# Fitting a nanobody to an LSM domain protein from Hexamita inflata

This site on the LSM domain-containing protein of Hexamita inflata posed a mixed chemical problem. It combined strands, helices and loops, with hydrophobic side chains among acidic and basic ones. Covering such a surface means burying its greasy parts without stranding polar groups away from water. None of these binders was made or tested; all structures and binding effects are computational predictions.

Target sequence: MKLLSFLQGLKNQRVKIELKSHYVIEGTVSNVDAYMNVFLLNATIFNNGNELQKVDTIAIRGSTIADVQFSDDFNVDLYLSKAYSKEQAKQK

Starting nanobody (VHH): QVQLQESGGGLVQAGGSLRLSCAASGNTDSIDITGWYRQAPGKEREFVAGIAADMRFSADSVKGRFTISRDNAKNTVYLQMNSLKPEDTAVYYCAADTDDDSPAYWGQGTQVTVSS

Numbering is sequential along each chain, not an antibody scheme. A script chose the substitutions and applied them to the best design so far, the incumbent.

## Round 1: D97F+D101F

In the binder's CDR3, Asp97 formed a salt bridge with target Lys2, and the Asp101 backbone hydrogen-bonded to target Tyr84 and Gln88. Once D97F+D101F was in the sequence, predicted affinity was lower, so the starting design stayed.

Phe97 rested against target Leu80, while Phe101 only grazed Tyr84. Binder Asp32 and Thr98 lost hydrogen bonds to the target's N-terminal segment. The new packing probably did not repay the polar losses.

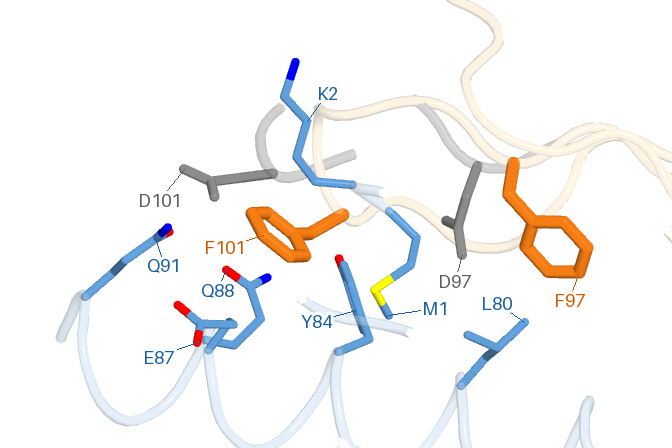
D97F+D101F near target Lys2, Leu80 and Tyr84, with old side chains gray, new ones orange and target residues blue. The close-ups each come from a single predicted structure, whose polar contacts are dashed; only those that persist from model to model count as bonds in the text.

## Round 2: D54S+R56A

In CDR2, Asp54 paired with target Lys20, and Arg56 made backbone hydrogen bonds to target Ala66 and Val68. Following D54S+R56A, the complex was predicted to be far less stable, and the pair was dropped.

The variant could not be placed reliably on the target. Losing the Lys20 salt bridge may have mattered, but neither substitution was tried alone.

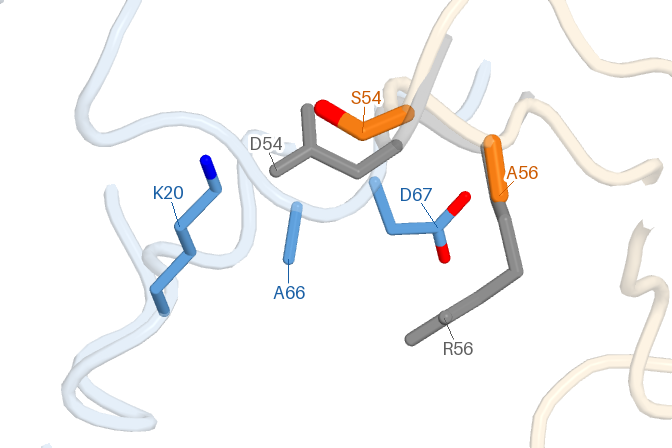
D54S+R56A beside target Lys20, Ala66 and Asp67.

## Round 3: D101E+S102A

Besides its backbone bonds, CDR3 Asp101 sat near the like charge of target Glu87, while Ser102 brushed target Lys2 and Tyr84. The D101E+S102A variant showed essentially unchanged predicted binding and was not kept.

Glu101 found no lasting partner, and Ala102 only skimmed target Lys2. The bonds from binder position 101 therefore looked dispensable.

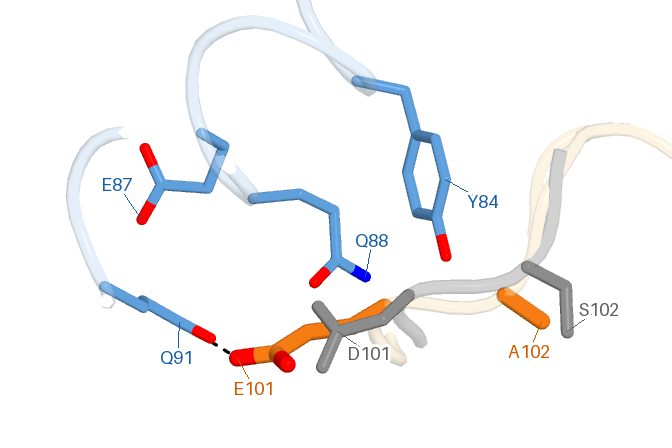
D101E+S102A with target Tyr84, Glu87, Gln88 and Gln91.

## Round 4: S58Y+D101T

CDR2 Ser58 paired its backbone with target Val68 and Phe70, and CDR3 Asp101 still lay by target Tyr84, Glu87 and Gln88. Carrying S58Y+D101T, the binder was predicted to bind more tightly and became the incumbent.

Tyr58 preserved the backbone pairing, and Thr101 made only glancing contact with target Lys82. Binder Met55 gained packing against target Leu3, as did binder Lys63 against target Asp67. That packing, or relief of repulsion near Glu87, could explain the gain, though neither substitution could be credited alone.

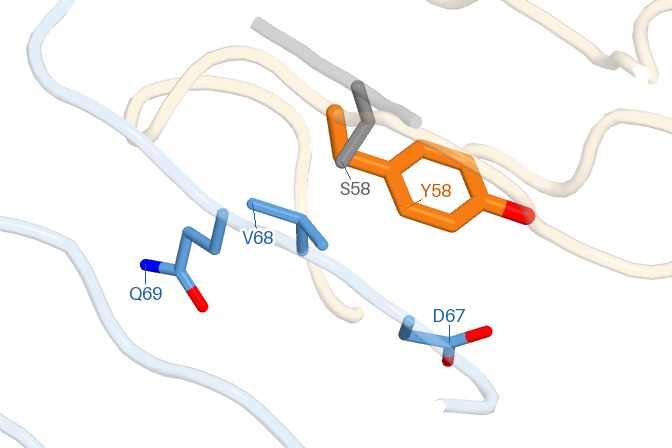
S58Y alongside target Asp67, Val68 and Gln69.

## Round 5: R56E+D100S

In the new incumbent, CDR2 Arg56 supplemented its backbone bonds with packing and a salt bridge to target Asp67. CDR3 Asp100 had no consistent contact. The computed interface for R56E+D100S was likely much worse than the incumbent's, and the variant was discarded.

Glu56 retained only the backbone bonds, Ser100 grazed target Lys2, and the packing gained in round 4 disappeared. Placing a carboxylate beside Asp67 plausibly turned attraction into repulsion.

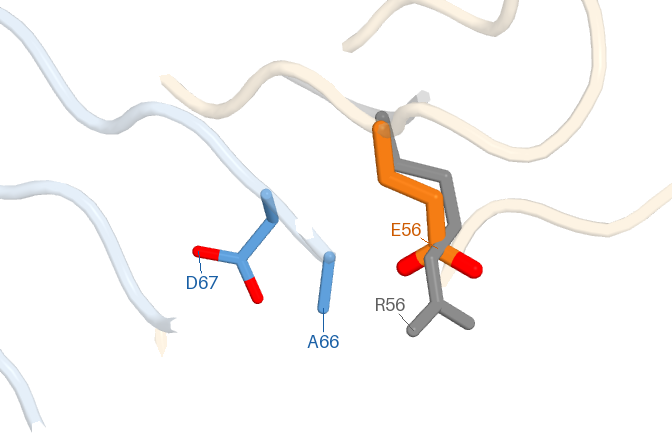
R56E next to target Ala66 and Asp67.

## Round 6: D54G+F57A

CDR2 Asp54 held target Lys20, while Phe57 nestled among target Leu3, Phe6, Leu7, Val68 and Phe70. With D54G+F57A in place, the modelled target was engaged far worse than by the incumbent, which stayed.

No trustworthy binding arrangement emerged. Alanine cannot fill the space of a phenyl ring, so an emptied hydrophobic pocket was a likely cause, perhaps compounded by the missing salt bridge.

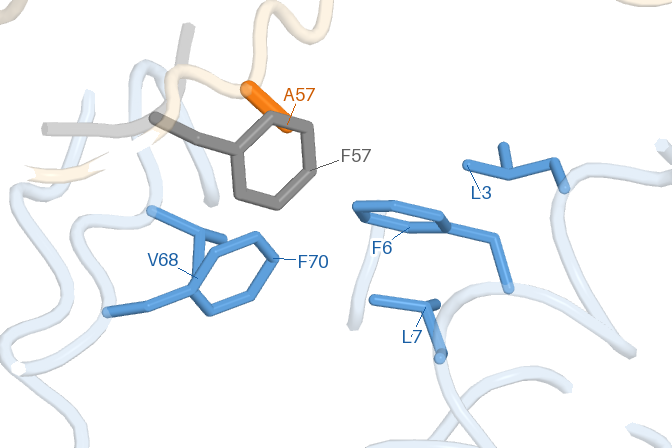
F57A among target Leu3, Phe6, Leu7, Val68 and Phe70.

## Round 7: D32E+S102G

CDR1 Asp32 lay against target Lys2 and hydrogen-bonded to the Leu3 backbone, while CDR3 Ser102 brushed target Lys82. Once D32E+S102G was introduced, expected affinity was about the same, so the incumbent remained.

The binder shifted, leaving Glu32 in faint contact with the target's N-terminus and Gly102 without a partner. Binder Phe47 gained contact with target Val76, and binder Thr98 a backbone bond to target Met1, possibly offsetting the loss.

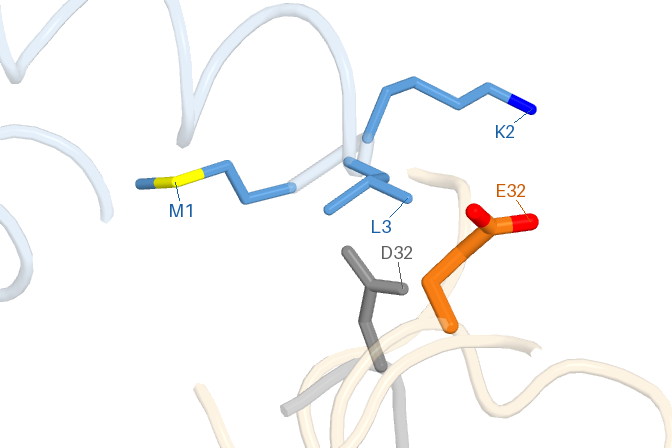
D32E beside target Met1, Lys2 and Leu3.

## Round 8: I33R+Y58H

CDR1 Ile33 leaned on target Lys2 and Phe6, and CDR2 Tyr58 contributed backbone bonds to target Val68 and Phe70. Following I33R+Y58H, the modelled complex was more stable, and both substitutions were carried forward.

In a shifted pose, Arg33 hydrogen-bonded to the backbones of target Met1 and Tyr79 and packed against both, as well as Phe6. His58 kept the strand pairing and added a hydrogen bond to target Asp67. Either could have helped: arginine offers a greasy stem with a hydrogen-bonding tip, and histidine can donate to a carboxylate.

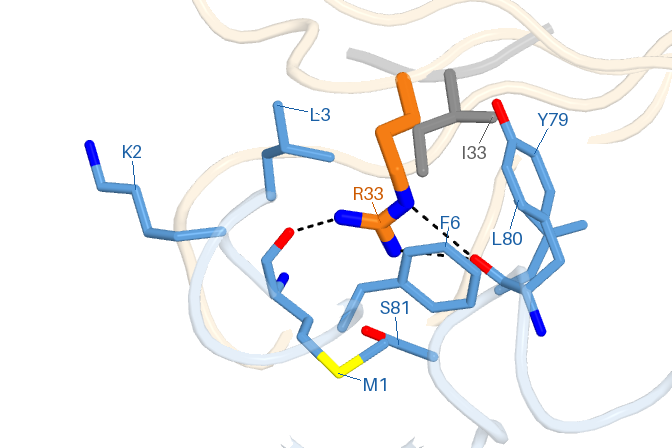
I33R with target residues including Met1, Phe6 and Tyr79.

## Round 9: R56T+D97Y

By now, CDR2 Arg56 made only its backbone bonds to target Ala66 and Val68. CDR3 Asp97 touched target Leu80 and hydrogen-bonded to Ser81. The R56T+D97Y variant showed improved predicted binding and took over as incumbent.

Thr56 kept the pairing and added hydrogen bonds to target Asp67 and the Ala66 backbone. Tyr97 packed against target Met1 and Leu80, while binder Arg33 let go of target Tyr79. Threonine's hydroxyl and preference for strands probably suited this edge, though the tyrosine packing may have mattered as much.

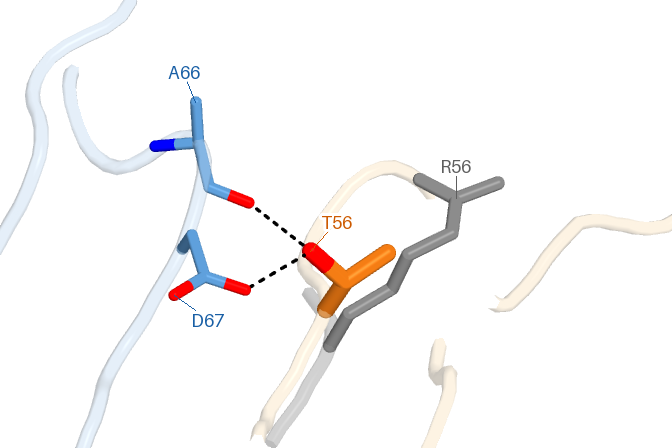
R56T next to target Ala66 and Asp67.

## Round 10: D32R+R33Y

In CDR1, Asp32 and Arg33 hydrogen-bonded to the backbones of target Leu3 and Met1, respectively. Carrying D32R+R33Y, the binder was expected to bind much more loosely, and the pair was rejected.

Arg32 had no stable contact, Tyr33 scarcely reached target Met1, and binder Asp100 lost the bonds it had by then formed to target Lys2 and Ser5. The polar grip on the N-terminal segment apparently came undone.

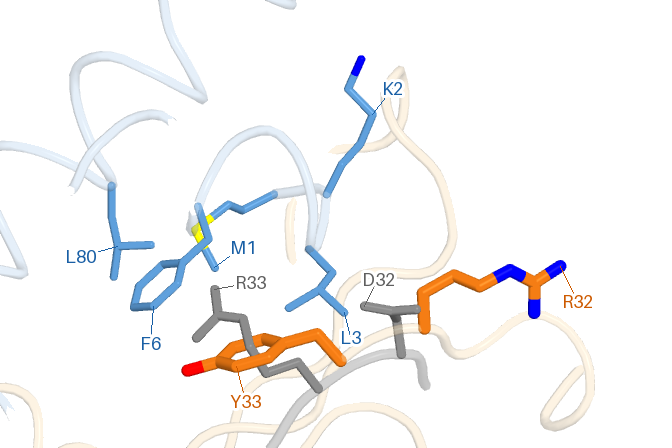
D32R+R33Y near target Met1, Lys2, Leu3 and Phe6.

## Round 11: F57M+Y97T

CDR2 Phe57 occupied its hydrophobic pocket, and CDR3 Tyr97 bridged target Met1 and Leu80. The predicted interface for F57M+Y97T was likely far worse than that of the incumbent, which was retained.

Met57 touched target Phe6, Phe70 and Tyr79 but no longer Leu3, Leu7 or Val68. Thr97 kept only target Leu80, and the CDR1 contacts rearranged. Flexible methionine seemed a poor substitute for a flat ring, although the smaller residue at 97 may have shared the blame.

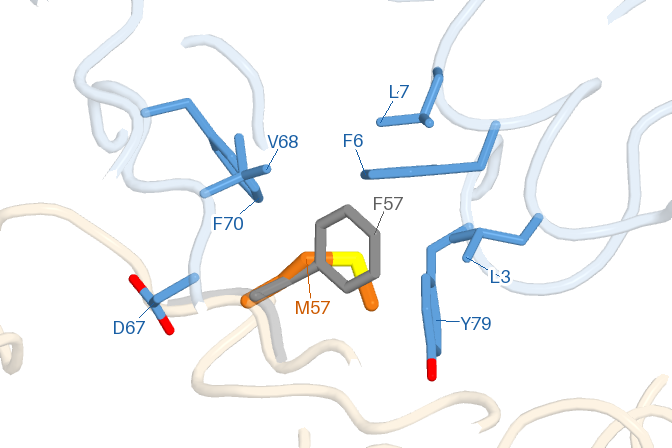
F57M amid target Leu3, Phe6, Leu7, Val68, Phe70 and Tyr79.

## Round 12: T56F+F57N

Within CDR2, Thr56 bonded to target Ala66, Asp67 and Val68, and Phe57 filled the neighbouring pocket. With T56F+F57N in place, predicted engagement of the target was far poorer, and the incumbent stood.

The variant had no dependable pose. Presumably a polar amide suited the pocket badly, while phenylalanine at 56 could not replace threonine's side-chain hydrogen bonds.

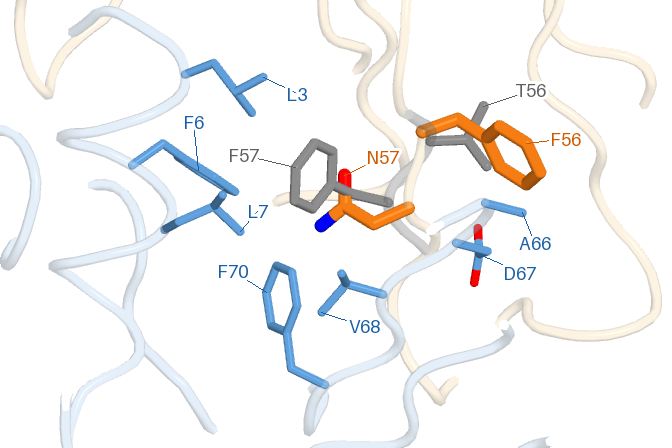
T56F+F57N laid onto the earlier design's pose, near target Phe6, Ala66, Asp67, Val68 and Phe70.

## Round 13: M55W+Y97I

CDR2 Met55 sat against target Leu3, Leu7 and Ile65, and CDR3 Tyr97 against target Met1 and Leu80. Once M55W+Y97I was in the sequence, computed affinity was lower, so neither was kept.

Trp55 reached target Met36, Gly62 and Val68 but gave up Leu3, and Ile97 exchanged target Met1 for Tyr79. The salt bridge from binder Asp54 to target Lys20 also vanished. The bulky indole may have disturbed its neighbours more than its wider contact was worth.

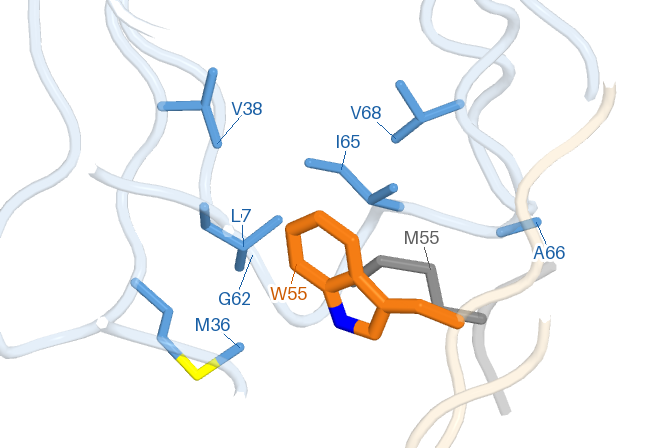
M55W among target Leu7, Met36, Gly62, Ile65 and Val68.

## Round 14: D32V+R33W

Besides bonding to the target backbone, CDR1 Asp32 and Arg33 rested on target Lys2 and Phe6, respectively. Following D32V+R33W, the predicted complex was much less stable, leaving the incumbent in place.

Val32 merely grazed target Met1, Trp33 lay against target Phe6 and Leu80, and binder Asp100 lost its hold on target Lys2. Hydrophobic packing seemingly could not replace hydrogen bonds here.

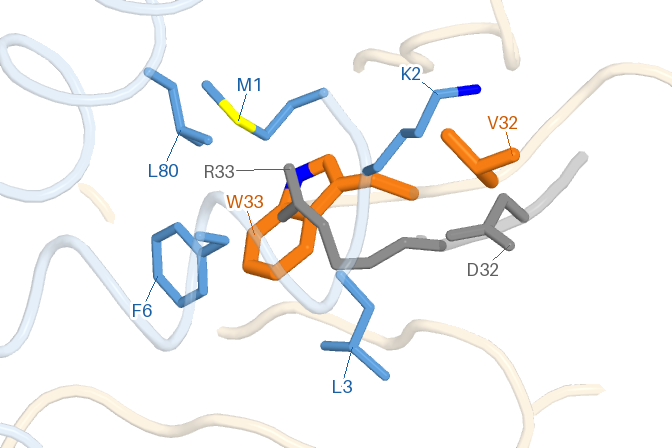
D32V+R33W with target Met1, Lys2, Leu3, Phe6 and Leu80.

## Round 15: Y97I+D100W

In CDR3, Tyr97 contacted target Met1 and Leu80, while Asp100 hydrogen-bonded to target Ser5 and the Lys2 backbone. The Y97I+D100W variant showed sharply reduced predicted binding and was set aside.

No credible complex was obtained. Since Ile97 had still allowed one in round 13, suspicion fell on Trp100, whose large ring could not mimic a carboxylate, but this remained an inference.

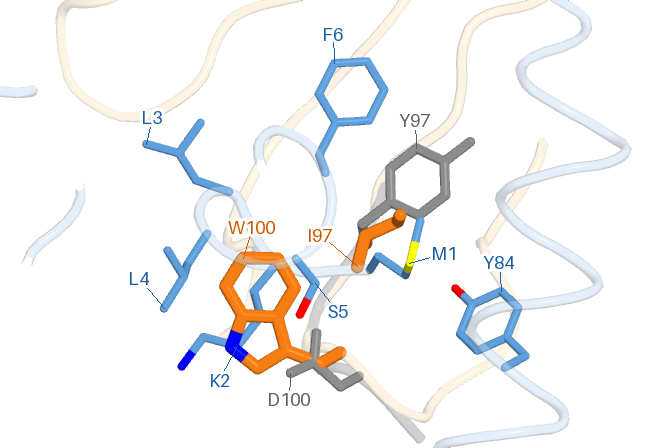
Y97I+D100W laid onto the earlier design's pose, near target Met1, Lys2, Ser5 and Tyr84.

## Round 16: R33F+S102V

CDR1 Arg33 bonded to the target's Met1 backbone and lay on Phe6, whereas CDR3 Ser102 hardly reached target Tyr84. Carrying R33F+S102V, the binder was predicted to bind more loosely, and the variant was not adopted.

Phe33 kept only the Phe6 packing, and Val102 made no persistent contact. Binder Asp32 and Asp100 also lost their bonds to the target backbone, suggesting that Arg33 helped organize this polar network.

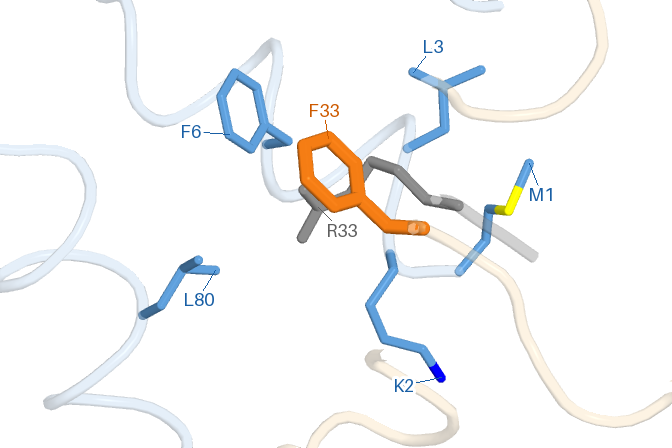
R33F beside target Met1, Lys2, Leu3 and Phe6.

## What this target wants from a binder

The best design came from round 9 and was predicted to bind far better than the start. It carried I33R+R56T+S58H+D97Y+D101T, with position 58 having passed through tyrosine.

Final sequence: QVQLQESGGGLVQAGGSLRLSCAASGNTDSIDRTGWYRQAPGKEREFVAGIAADMTFHADSVKGRFTISRDNAKNTVYLQMNSLKPEDTAVYYCAAYTDDTSPAYWGQGTQVTVSS

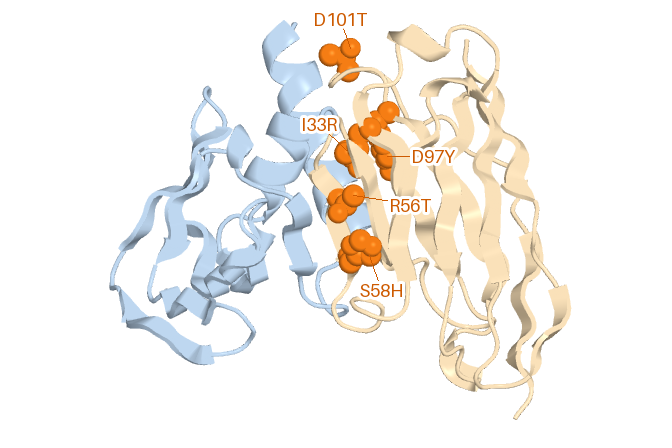
The whole final complex, with the target pale blue, the binder pale orange and side chains that differ from the start as orange spheres.

The predictions favored a CDR2 that paired like an extra strand with target Ala66 to Phe70, with binder Phe57 filling the adjacent hydrophobic pocket. Around that ring they favored an acid at 54 for target Lys20, methionine at 55, and hydrogen-bond donors at 56 and 58 for target Asp67. The framework extended this surface, with Phe47 against target Phe6, Phe70 and Val76, Asp60 continuing the backbone pairing, and Lys63 bridging target Glu18 and Asp67.

At the target's N-terminus, the models favored binder Asp32, Arg33 and Asp100 as backbone hydrogen-bond partners, with Tyr97 covering target Met1 and Leu80. Binder positions 101 and 102 contributed little direct contact.

Because substitutions came in pairs, individual preferences remained inferences. The predictions argued against replacing Phe57, removing the acid at 54, putting an acid at 56, or trading the polar residues at 32, 33 and 100 for hydrophobic bulk.